Mutating an antibody Fv against a DUF1828 domain-containing protein

The surface that this antibody covered on the DUF1828 domain-containing protein ran from a glutamate-rich helical face, across the N-terminus, to a patch of strands and loops bearing hydrophobic side chains. Every structure here was predicted, and every verdict on binding was computed from the modelled interface rather than measured.

Target sequence: MLELTFFDTTSTPKIISVSEHCYERLAEIGFSKKVDYKNNDLTIEGESYSINSVELTEENRKTLLALIEGERQEELEKIFRQIDENPTIKEIRENLFYVKELTEIYKALKAEGNIYFSYE

Starting Fv: VH: QVQLVQSGAEVKKPGASVKVSCKGSGYNFELYGHHWVRQAPGQRLEWIGEIFHEFNNIKYNQKFKGRVTLTVDISASTAYMELSSLRSEDTAVYYCARNAAMDYNGSVKQIWGQGTLVTVSS VL: DVVMTQSPLSLPVTPGEPASISCRSSQSLLLSNGINRLNWYLQKPGQSPQLLIYGGSNRASGVPDRFSGSGSGTDFTLKISRVEAEDVGVYYCMQKGFTSNTFGQGTKVEIK

Binder residues are marked HC for heavy chain or LC for light chain, and unmarked residues are the target's. Numbering is sequential along each chain.

At the start, HC CDR1 lay against Y23 and E24, HC CDR2 reached S32, Y37 and the C-terminus, and HC CDR3 made backbone hydrogen bonds with L2 and E20. The LC loops covered P13, I15, I44 and Y49 and formed salt bridges to E3. A script chose the mutations, and each variant was built on and compared with the best design so far, the working design.

HC N28K/E54A left predicted binding essentially unchanged. The lysine traded a hydrogen bond to E24 for packing there and a salt bridge with E28, while the alanine gave up a hydrogen bond to S32. The effects may have cancelled or both been small, and the starting design was kept.

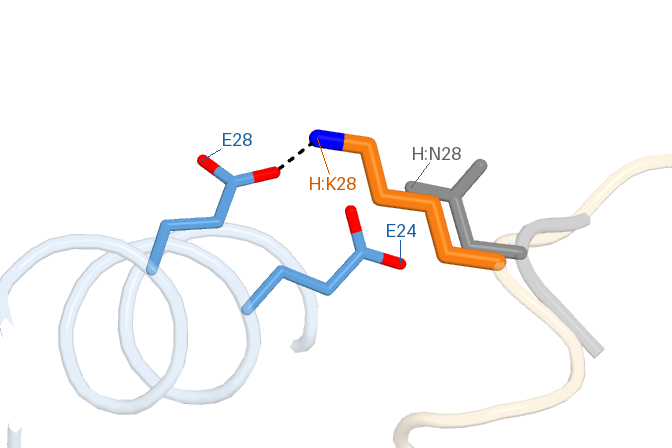
HC N28K beside E24 and E28, with the old side chain gray, the new one orange and target residues blue. Throughout, dashed lines are the polar contacts of just the one model drawn; the discussion ignores those that don't recur across predictions.

HC N28P/LC G56A was predicted to strengthen binding and became the working design. Proline rested against E24 in place of the hydrogen bond, and LC position 56 made no lasting contact before or after. Elsewhere, LC S32 gained hydrogen bonding to the P13 backbone. Proline may have stiffened its loop usefully, but neither mutation was tested alone.

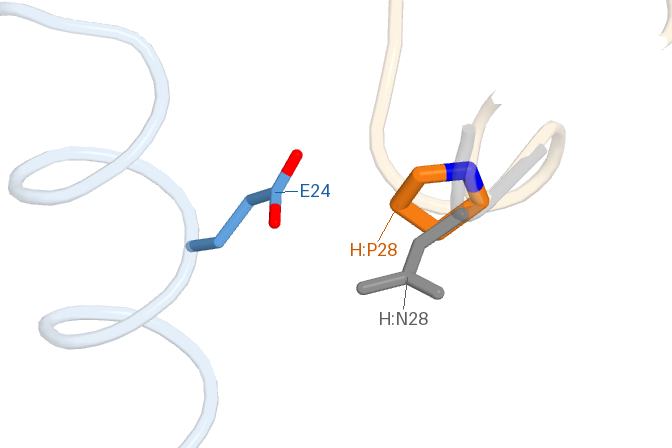
HC N28P next to E24.

With HC Y32F/Y104H, predicted binding fell sharply. Removing the HC Y32 hydroxyl cost its hydrogen bond to E24, while the histidine kept its predecessor's packing but hydrogen-bonded to E94 instead of H21. LC contacts with P13 and Y49 also disappeared. Either the unpartnered E24 carboxylate or the smaller, more polar histidine ring could have been responsible.

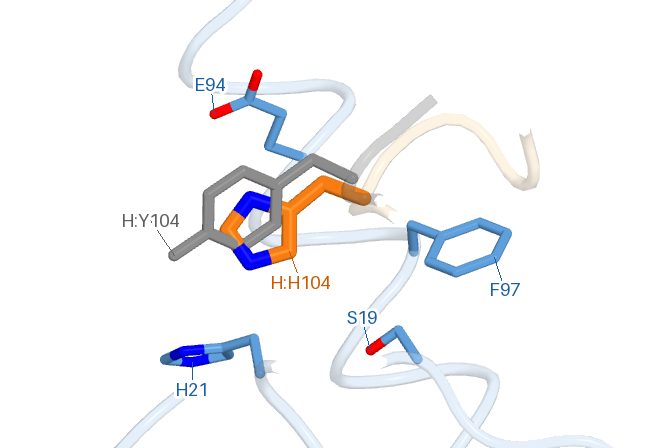
HC Y104H among S19, H21, E94 and F97.

LC F98I was predicted to weaken binding. The phenylalanine had lain against F7, P13 and I44, whereas isoleucine touched I44, Y49 and I51, and LC L31 and LC S32 also lost hold of P13. A broad, flat ring probably reached the P13 side of this hydrophobic patch better than a short, branched chain.

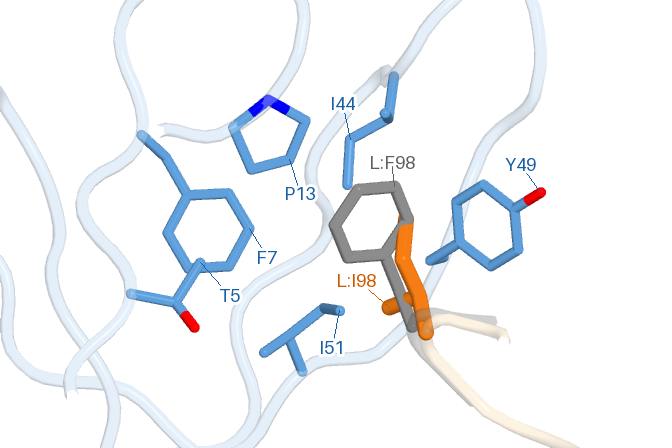
LC F98I with F7, P13, I44, Y49 and I51.

HC L31D/F52R brought a large loss in predicted binding. Aspartate kept the backbone hydrogen bond to Y23 but stopped packing on E24, perhaps repelled by that acidic helix. Arginine reached the Y119 backbone but lost the ring's contact with Y23, and it lay against E120 without forming a salt bridge. Their contributions could not be separated.

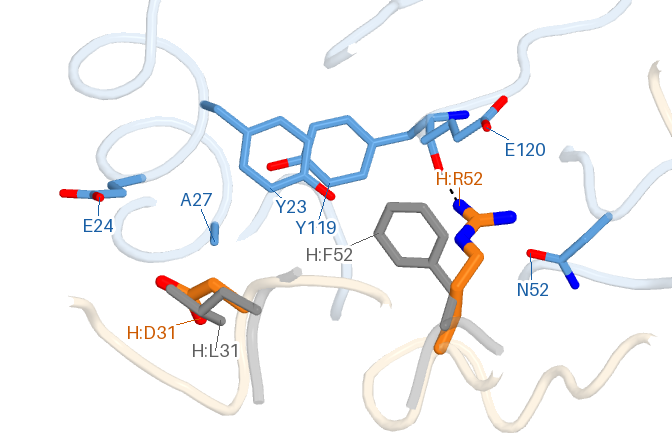
HC L31D/F52R with target residues Y23, E24, A27, N52, Y119 and E120.

HC E54Q made no appreciable difference to predicted binding and was not kept. The amide preserved the hydrogen bond to S32 and added one to Y23, while the salt bridge between HC K59 and E120 was lost. A negative charge seemed unnecessary at HC position 54.

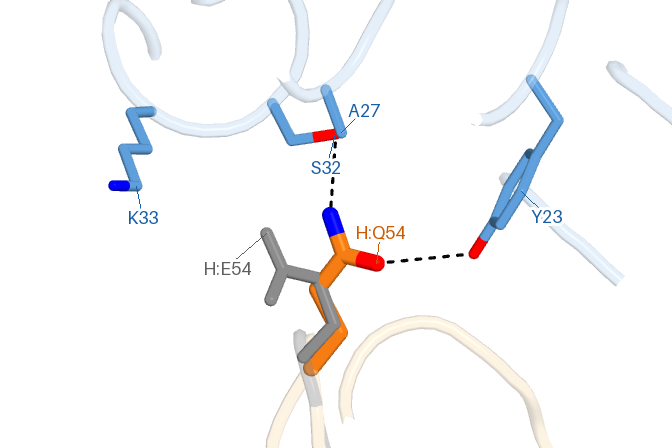
HC E54Q near Y23, A27, S32 and K33.

Weaker binding was predicted for HC A100G. Its backbone hydrogen bond with L2 survived, but farther along the loop HC M102 switched its backbone pairing from E20 to V18 and left S19, and HC Y104 lost its hydrogen bond to H21. Glycine's extra freedom at this position may have let the loop slip.

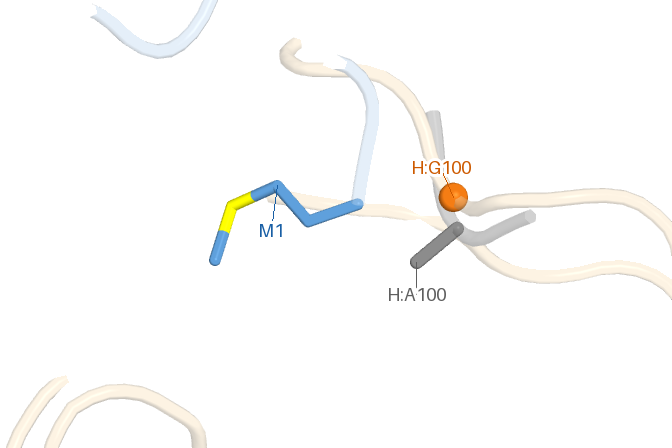
HC A100G beside M1.

LC K96G/F98H was predicted to weaken binding greatly. Glycine removed a salt bridge with E3, and histidine held I44 but not F7 or P13. LC CDR1 also lost contacts along T12 to K14. A polar ring plausibly suited the hydrophobic patch poorly, though replacing lysine with flexible glycine could also have contributed.

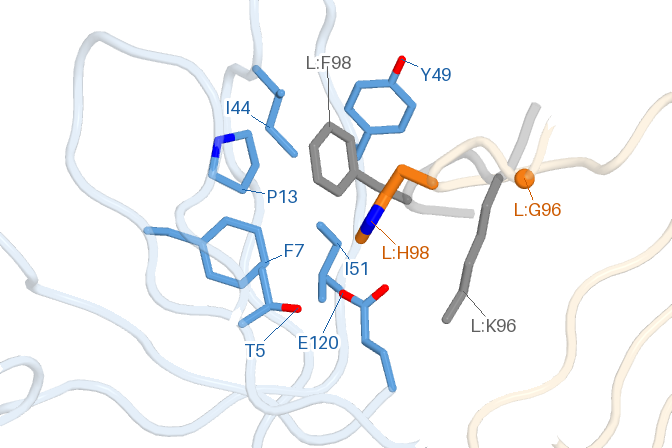
LC K96G/F98H with F7, P13, I44, Y49, I51 and E120.

HC A101G/Y104F strengthened predicted binding, and both mutations were carried forward. The glycine only grazed L2 and E20, where alanine had packed. The phenylalanine had no hydroxyl to offer H21, but its packing spread from H21 and E94 to include S19, F97 and Y98. Either a more hydrophobic ring or a more pliable loop could have allowed this fuller seating.

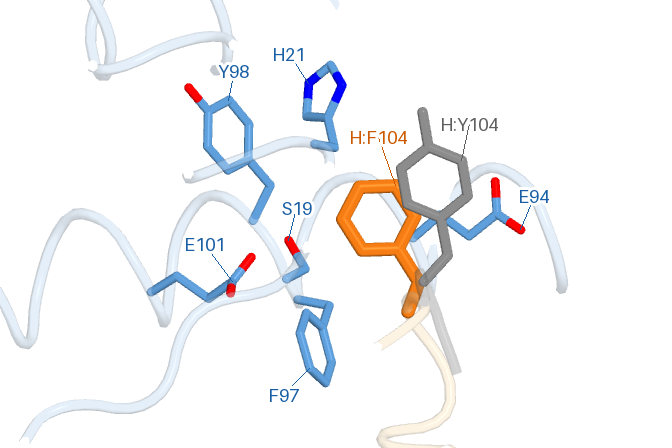
HC Y104F among S19, H21, E94, F97, Y98 and E101.

For HC L31D/F55D, the prediction was much weaker binding. The leucine had covered E24 and A27, and the phenylalanine had covered S32, Y37 and Y119. The variant could not be placed reliably on the target, so its contacts were unknown. Exchanging hydrophobic packing for carboxylates near an acidic surface was a likely cause.

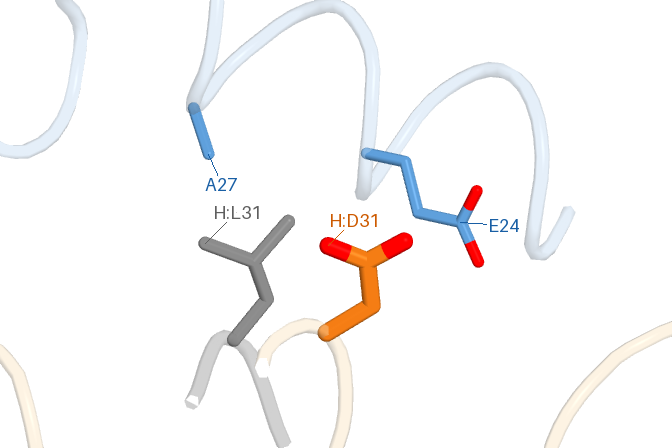
HC L31D near E24 and A27, with the variant laid onto the earlier design's pose.

Predicted binding held steady with LC R37M, which was not adopted. Arginine had formed a salt bridge with E3 and touched I15, whereas methionine made no persistent contact. That ion pair apparently contributed little, as can happen when the cost of removing water from the charges offsets their attraction.

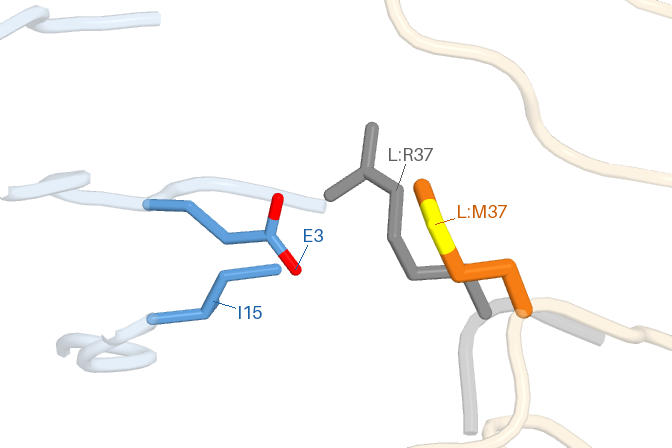
LC R37M with E3 and I15.

HC F52N was predicted to strengthen binding and joined the working design. The phenylalanine had by now been packing only on E120, and asparagine instead hydrogen-bonded to Y23. Elsewhere, LC S32 gained a hydrogen bond to E45 and LC N33 met T12, while LC L31 left I15 and LC K96 lost its salt bridge with E3. A small neutral amide seemed to suit this polar site better than a bulky ring.

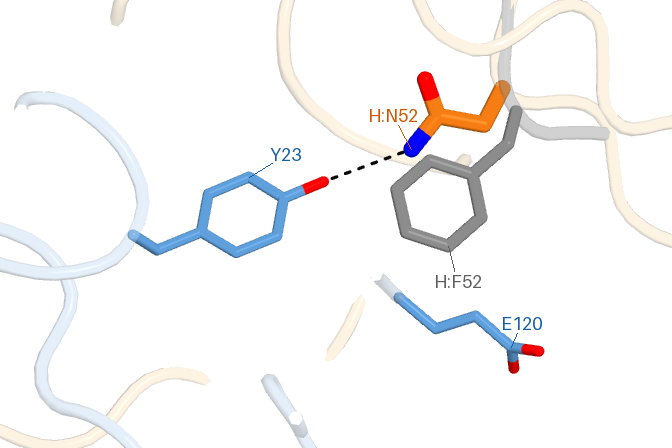
HC F52N with Y23 and E120.

LC I35L was neutral for predicted binding, so the isoleucine stayed. Both isomers rested on I15, suggesting that this hydrophobic contact was insensitive to where the side chain branched.

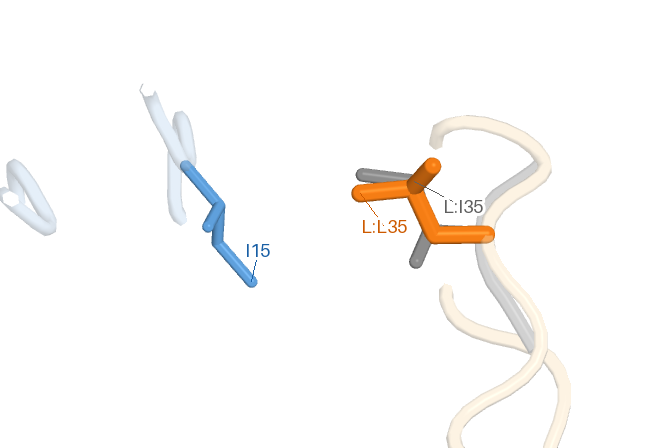
LC I35L against I15.

The reversion HC F104Y left predicted binding about where it was, and phenylalanine was retained. Tyrosine now made the same broad contact with S19, H21, E94, F97 and Y98. The hydroxyl therefore mattered little in this background, which pointed to HC A101G as the likelier source of the earlier paired gain.

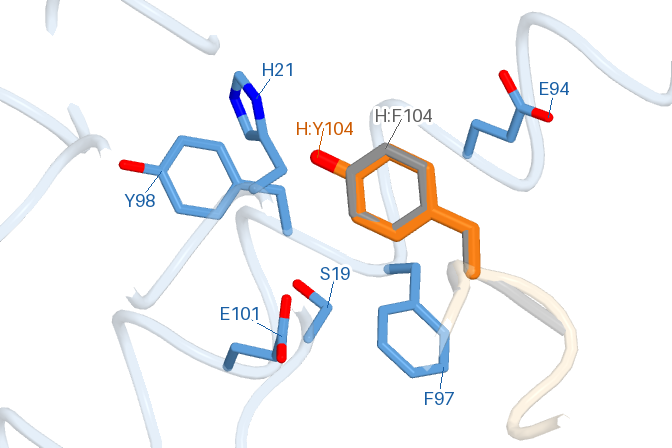
HC F104Y among S19, H21, E94, F97, Y98 and E101.

LC S32A/F98A weakened predicted binding. Replacing the serine removed hydrogen bonding to E45, although the backbone now paired with P13. Replacing the ring gave up P13 and I44 and left only glancing contact with Y49 and I51. The result agreed with the earlier losses on mutating LC F98, but the serine's share was unresolved.

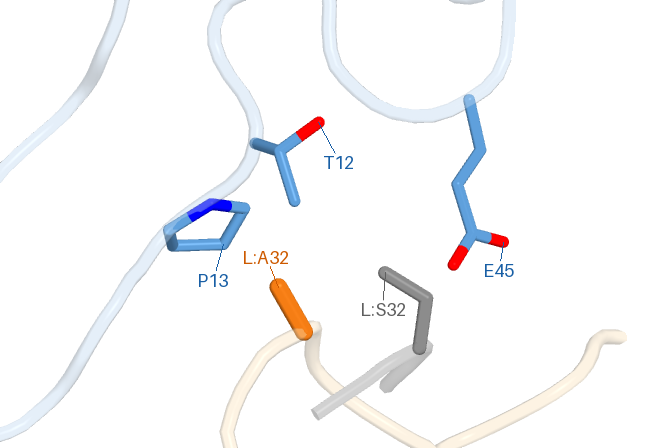
LC S32A with T12, P13 and E45.

The best design overall carried HC N28P/F52N/A101G/Y104F and LC G56A. It was predicted to bind far more strongly than the starting Fv, and its interface was modelled with confidence.

Final Fv: VH: QVQLVQSGAEVKKPGASVKVSCKGSGYPFELYGHHWVRQAPGQRLEWIGEINHEFNNIKYNQKFKGRVTLTVDISASTAYMELSSLRSEDTAVYYCARNAGMDFNGSVKQIWGQGTLVTVSS VL: DVVMTQSPLSLPVTPGEPASISCRSSQSLLLSNGINRLNWYLQKPGQSPQLLIYGASNRASGVPDRFSGSGSGTDFTLKISRVEAEDVGVYYCMQKGFTSNTFGQGTKVEIK

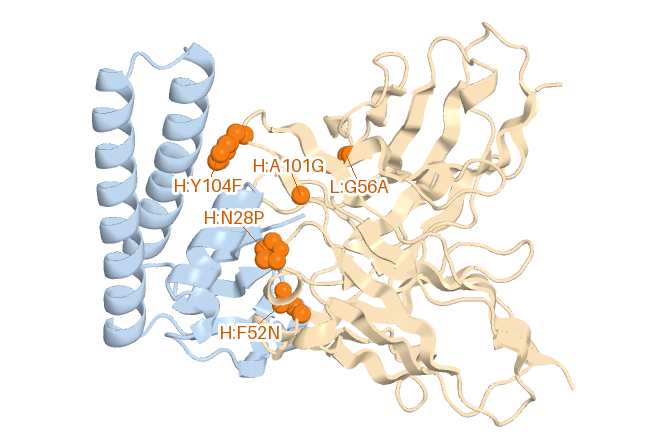
The whole final complex, with the target pale blue, the binder pale orange and side chains that differ from the start as orange spheres.

For this target, the predictions favored an HC CDR3 whose backbone paired with L2 and E20, with alanine at HC 100, probably glycine at HC 101, and phenylalanine or tyrosine at HC 104 against H21, F97 and Y98. They also favored a small neutral hydrogen-bonding residue facing Y23 at HC 52, and a large hydrophobic ring over P13 and I44 at LC 98. Support for HC P28 and LC A56, and for keeping HC L31, HC Y32 and HC F55, came only from paired mutations.

Charge pairing seemed to count for less than fit, since either salt bridge to E3 could go without a net predicted penalty, and HC 54 tolerated a neutral side chain. The predictions argued against glycine at HC 100 and smaller or more polar residues at LC 98. Less directly, they disfavored aspartates at HC 31 and HC 55, where hydrophobic side chains had covered the acidic helix and its surroundings.